# A helical minibinder for an AraC/XylS-type domain

## The target and its site

The target was a bacterial protein domain of the AraC/XylS helix-turn-helix type, a family best known for regulating transcription.

Target sequence: MNPVQKALWFVEGHLQNDLSLESIAAACHVSPYHLTRAFAATMGLSLMRYVRARRLSEAAQRLAAGADDILTIALDYQYGSHEAFTRAFRERFERTPEQVRAQGYLAELSLKD

Starting binder, 89 residues: MEELIRQAKEVLREAQELREYLIKNAKDLNDPDARELGSMLTEFIGELKALLAAAGSISEVEFASELRIDKRQLGIMREMVEDVIAAQQ

In silico complex, binder last:
Amino acid sequence: MNPVQKALWFVEGHLQNDLSLESIAAACHVSPYHLTRAFAATMGLSLMRYVRARRLSEAAQRLAAGADDILTIALDYQYGSHEAFTRAFRERFERTPEQVRAQGYLAELSLKD
Amino acid sequence: MEELIRQAKEVLREAQELREYLIKNAKDLNDPDARELGSMLTEFIGELKALLAAAGSISEVEFASELRIDKRQLGIMREMVEDVIAAQQ
């Protein structure tokens, strides 16, 4: 099977787990070197940038739906602190997690699909 | 929650149909790629059944989050099935 498709499938099912290039490549039965090149060629962005974008998109949807504990969400997606999560979230969405939760909808956010 | 359960049941039906489609249309089910994909579909179906069984014990927000994941995974597996069948032509 195509290792890029396997990586996409694996990442989607493991957004809340530790993900590294090494662990994803092992799940795809290819070397990290091969996966890095194949993924970038197929998807147009690096694998780990894709992972971060997907995690932030899921976090935003949970927050807009009313998820209560921002630290829990940050830890679910492997951020080491609320502050690290908020920085990454704001960089992507130009909103804080608290603002998205209070807003309660996603119409102005650029979500990775 | 009733709407999310309905959607999850639809995803389950689609996954079961996709597995049957692979079985019916693959020329060689002993091909390593076809076997791996069949195993992935069987495990995925089990995970969908587990999500439905958990509907009374997890929040609506968490159920919706898992369902979004499952929908994306099903879409990826559809592409894999088509590619495996096409490669056997």

The site took in the target's N-terminal M1, a helical stretch bearing Q5, K6, L8, W9 and E12, a more distant group comprising Y50, R54, E58, Q61, R62 and A65, and the C-terminal D113. The binder met this surface with its second and third helices.

All structures and binding outcomes described here were computed, with effects inferred from models of the complex and not measured. Each mutant was compared with the template, meaning the best design up to that point.

## Contacts with the target's N-terminal region and R62

M80T sent computed binding sharply down. In the template, M80 on helix 3 lay against the target's M1, Q5, K6 and W9, whereas the mutant could not be placed on the target with confidence. Methionine is long and flexible enough to settle among several neighbours. Threonine is short, polar and branched close to the backbone, and it probably could not fill the same space.

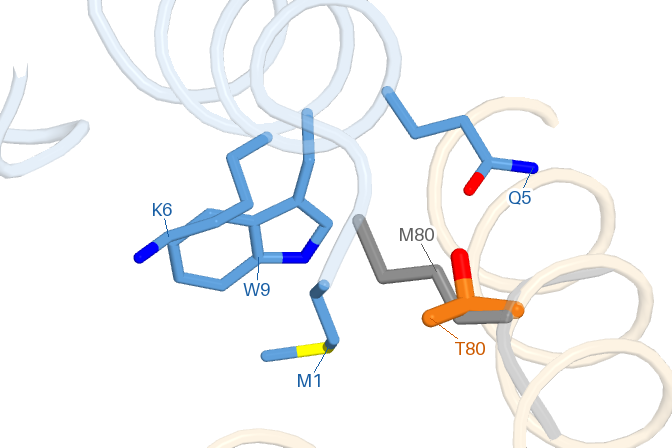
M80T laid onto the template's pose, with the old side chain in gray, the new one in orange and the target's M1, Q5, K6 and W9 in blue. Each close-up shows one of several predicted models, with close polar atoms joined by dashes; only those that persist from model to model count as bonds in the text.

E62N brought a large predicted loss. The binder's E62, also on helix 3, had formed a salt bridge with the target's R62, and with asparagine there the model found no reliable binding arrangement. A shorter, neutral amide cannot pair its charge with an arginine, which may have contributed to the result.

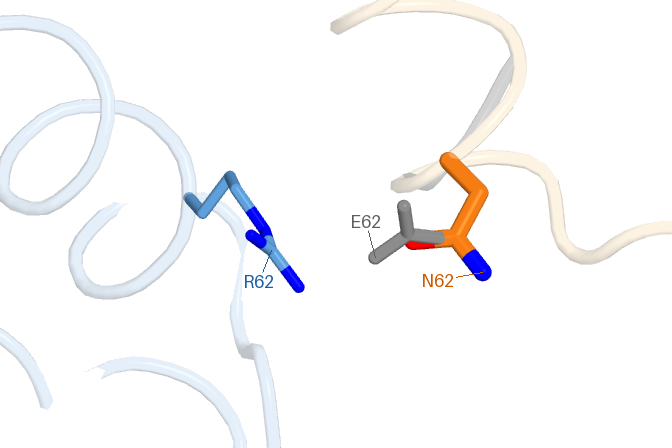
E62N laid onto the template's pose, near the target's R62.

E36K ranked far worse. From helix 2, E36 had rested against the target's M1 and made a salt bridge with its K6. The mutant's position on the target was uncertain, so its contacts could not be read. The likely difficulty was the reversal of charge, which would exchange an attraction to K6 for repulsion between two lysines.

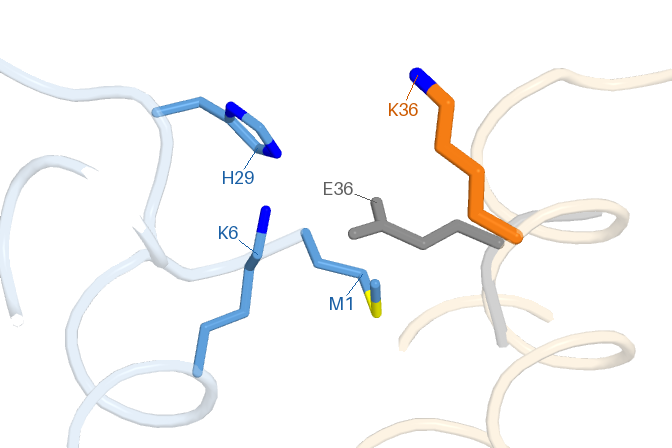
E36K laid onto the template's pose, with the target's M1, K6 and H29.

E62K was predicted to be deleterious. The salt bridge to the target's R62 disappeared, the binder adopted a different pose, and the new lysine found no lasting partner. Both replacements at this position removed the acid and both lowered computed binding. However, reversing the charge cost less than neutralizing it, so simple electrostatics did not explain their order.

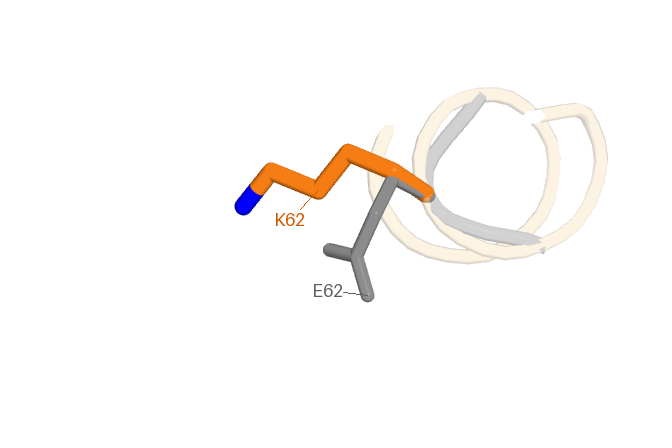
E62K, with the old binder laid onto the new pose and no target residue close enough to be drawn.

## The binder's C-terminal end and the surface facing M1 and W9

A87K produced a large predicted gain and became the template. Position 87 lay near the end of helix 3, and neither alanine nor lysine made a consistent contact with the target, so the contacts did not account for the improvement. A positive charge near a helix's C-terminus can interact favorably with the helix dipole, and the replacement also changed the binder's net charge, but either explanation was conjecture.

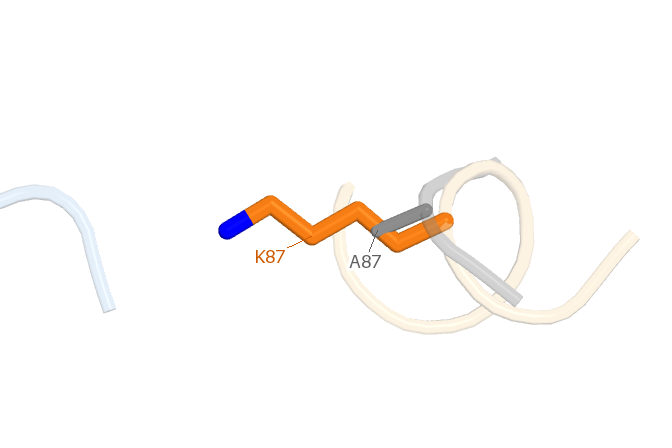
A87K, with no target residue close enough to be drawn.

L37K came out far behind in the prediction. The template's L37, on helix 2, had packed against the target's M1, and the lysine mutant yielded no trustworthy model of the complex. Leucine offers a methionine a wholly nonpolar surface. Lysine ends in a charged group that is costly to shield from water, and it was presumably a poor match for this spot.

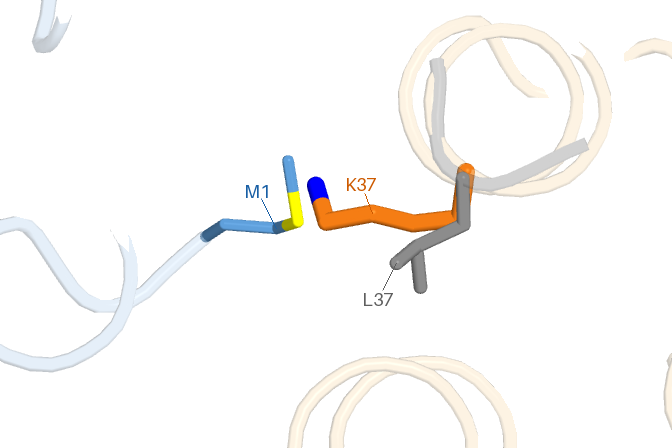
L37K laid onto the template's pose, beside the target's M1.

With M77G, computed binding went up, and the template now carried M77G+A87K. M77 on helix 3 had packed against the target's W9, which the glycine only grazed. In exchange, the binder's F44 gained a contact with W9, and M80 recovered one it had made in the starting design. Glycine usually destabilizes a helix, but removing the side chain here appeared to make room for the tryptophan to sit against other nonpolar groups.

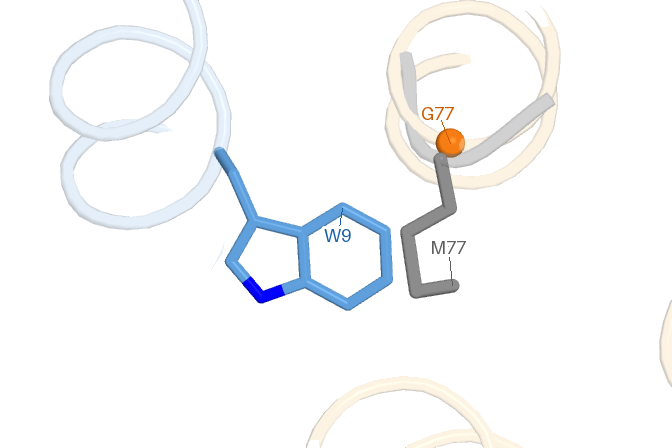
M77G and the target's W9.

L37R was predicted to be strongly deleterious. Arginine still lay against the target's M1, as leucine had, but contacts were lost elsewhere. The binder's M80 no longer touched M1, its I69 left the target's E58, and its R72 lost a hydrogen bond to the backbone of the target's D113. Together with L37K, this suggested that a long, positively charged side chain fitted poorly here and could disturb even distant parts of the interface.

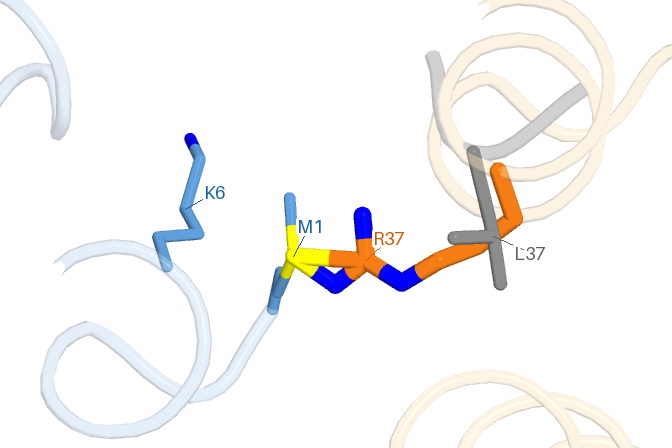
L37R with the target's M1 and K6.

G77N led to a steep fall in computed binding. The template's glycine had made only marginal contact with the target's W9, and with asparagine the binder had no dependable pose. Size alone was an unlikely cause, since the larger methionine had been accommodated. More plausibly, a polar amide was ill suited to the nonpolar surroundings of the tryptophan ring.

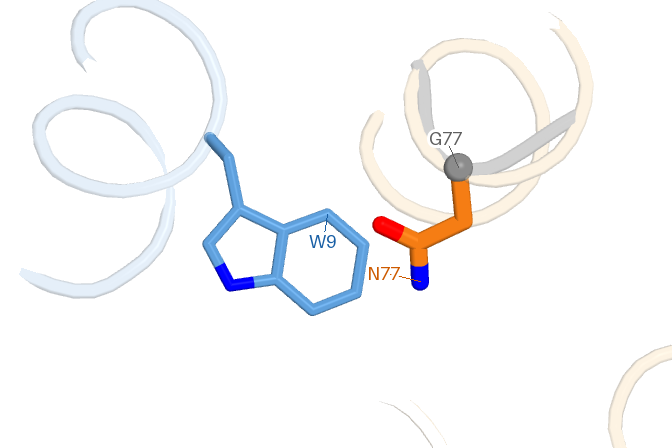
G77N laid onto the template's pose, next to the target's W9.

## The middle of helix 3

Q73F ranked much worse than the template. The binder's Q73 had hydrogen-bonded to the backbone of the target's W9 while lying against W9 and E12. No confident complex emerged for the mutant. Although an aromatic ring might seem a natural partner for tryptophan, phenylalanine could not supply that hydrogen bond, and its rigid shape may also have crowded the site.

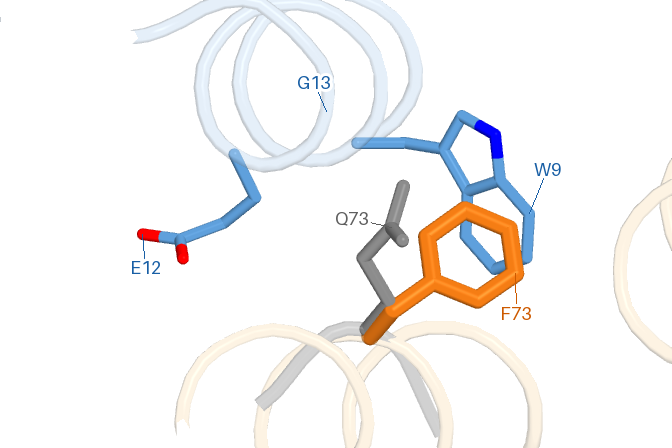
Q73F laid onto the template's pose, with the target's W9, E12 and G13.

R68K gave a predicted loss despite conserving the charge. The binder's R68 had formed a salt bridge with the target's E58, besides packing against and hydrogen-bonding to its Q61. Lysine kept the interactions with Q61 but lost the bridge. Arginine's longer reach and broad guanidinium group probably allowed it to engage both partners at once, which lysine's single amino group did not.

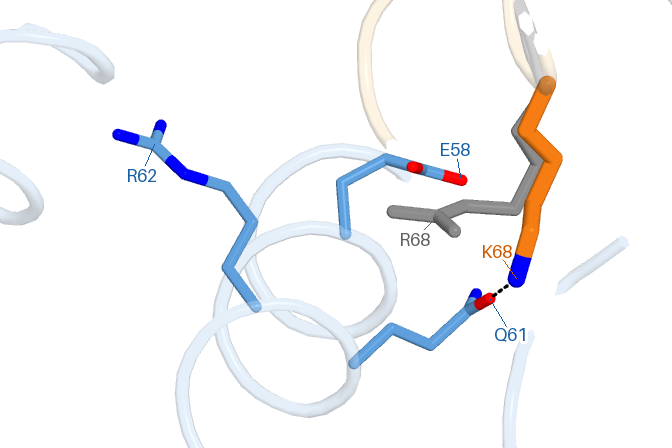
R68K with the target's E58, Q61 and R62.

## The edge of the interface and the neighbours of W9 and M1

V84A was predicted to be neutral, and the template was retained. V84, late in helix 3, had only brushed the target's M1, and alanine made no regular contact at all. So slight a touch evidently contributed little, in contrast to the extensive packing of M80 one helical turn away.

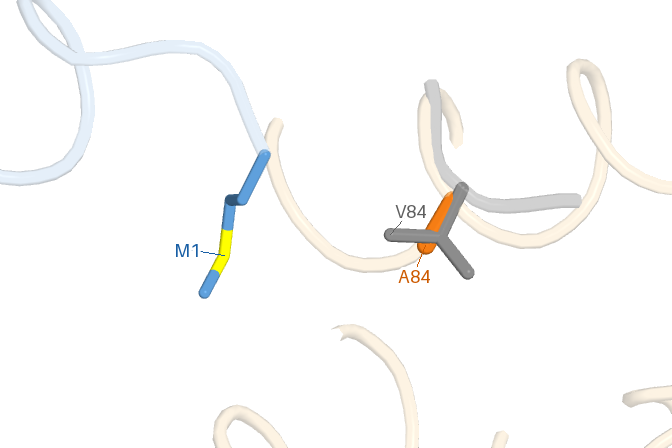
V84A near the target's M1.

G77D caused a large predicted loss. Where glycine had left space beside the target's W9, aspartate introduced a carboxylate, and the binder's placement became unreliable. Position 77 had thus accepted a flexible nonpolar side chain, done better with none, and fared badly with two short polar ones. The pattern suggested a penalty for shutting a polar or charged group away from water next to the ring.

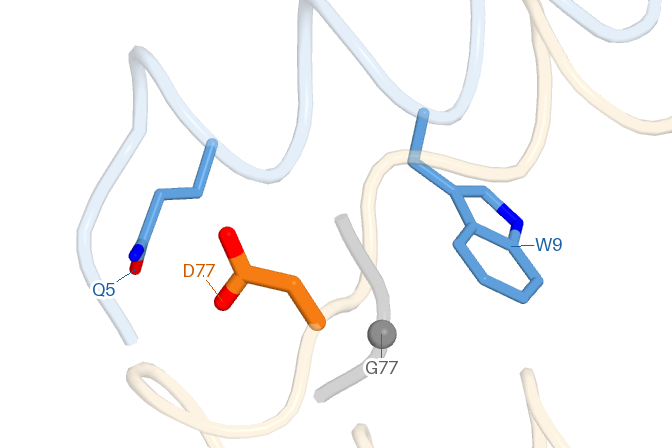
G77D laid onto the template's pose, with the target's Q5 and W9.

E79K left computed binding about where it was and was not carried forward. At this helix 3 position, both glutamate and lysine made only glancing contact with the target's Q5. Unlike the acids at binder positions 36 and 62 in the starting design, E79 had no salt bridge to the target to lose, which probably explained why reversing its charge mattered so little.

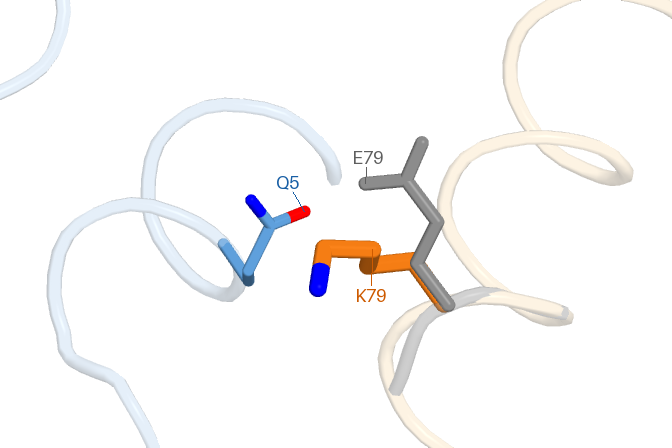
E79K beside the target's Q5.

Q73R ranked level with the template, which kept its glutamine. Arginine preserved the hydrogen bond to the backbone of the target's W9 and the packing against W9 and E12. It also reached the target's G13, without predicted benefit. Set beside Q73F, this implied that the position could take a larger residue if it was flexible and could donate a hydrogen bond.

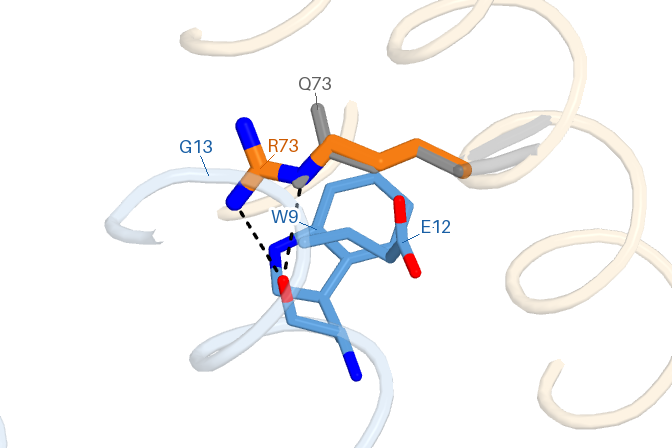
Q73R with the target's W9, E12 and G13.

L37M made no appreciable difference to the prediction and was not adopted. Methionine packed against the target's M1 as leucine had, and the binder's V84 gained firmer contact with M1 as well. Since leucine and methionine were both tolerated while lysine and arginine were not, nonpolar character seemed to matter more here than exact shape.

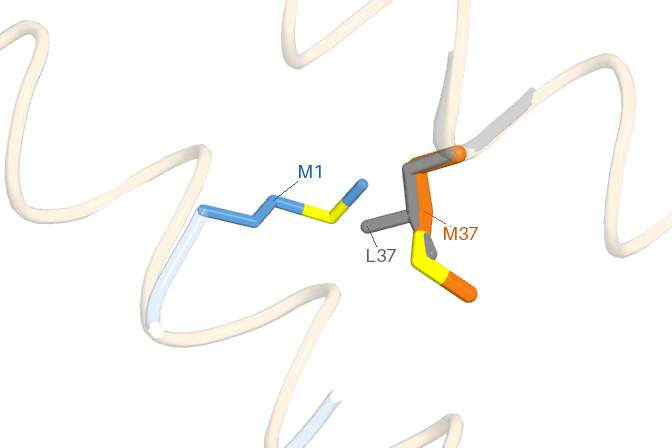
L37M against the target's M1.

## What the target wants from a binder

The best design was M77G+A87K, which ranked far better than the starting binder and had a confidently predicted interface.

Final sequence: MEELIRQAKEVLREAQELREYLIKNAKDLNDPDARELGSMLTEFIGELKALLAAAGSISEVEFASELRIDKRQLGIGREMVEDVIAKQQ

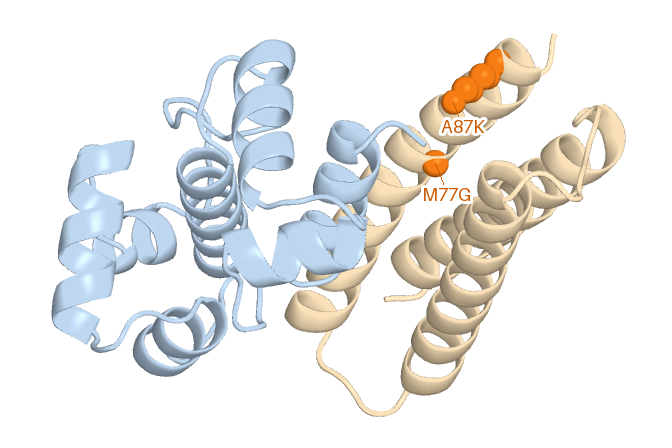
The final complex, with the target in pale blue, the binder in pale orange and the changed positions, M77G+A87K, marked by orange spheres.

The predictions favored nonpolar packing around the target's M1 and W9. This meant leucine or methionine at binder position 37 and the long methionine at 80, with M40, I76 and F44 also meeting W9. Position 77 did best as glycine, apparently by leaving the tryptophan room.

Around this patch, the models preferred specific polar partners: glutamate at binder position 36 for the target's K6, glutamine or arginine at 73 for the backbone of W9, and arginine at 68 for E58 and Q61. The binder's D33, R72 and D83 also made polar contacts but were never varied. Glutamate was preferred at binder position 62 in the starting design, although its salt bridge was absent from the final model. Lysine at 87 was favored for reasons the contacts did not reveal, while the peripheral positions 79 and 84 tolerated the replacements tried.

The predictions argued against a positive charge at binder positions 36 or 37, short polar side chains at 77 or 80, phenylalanine at 73, loss of the acid at 62, and even the conservative lysine at 68.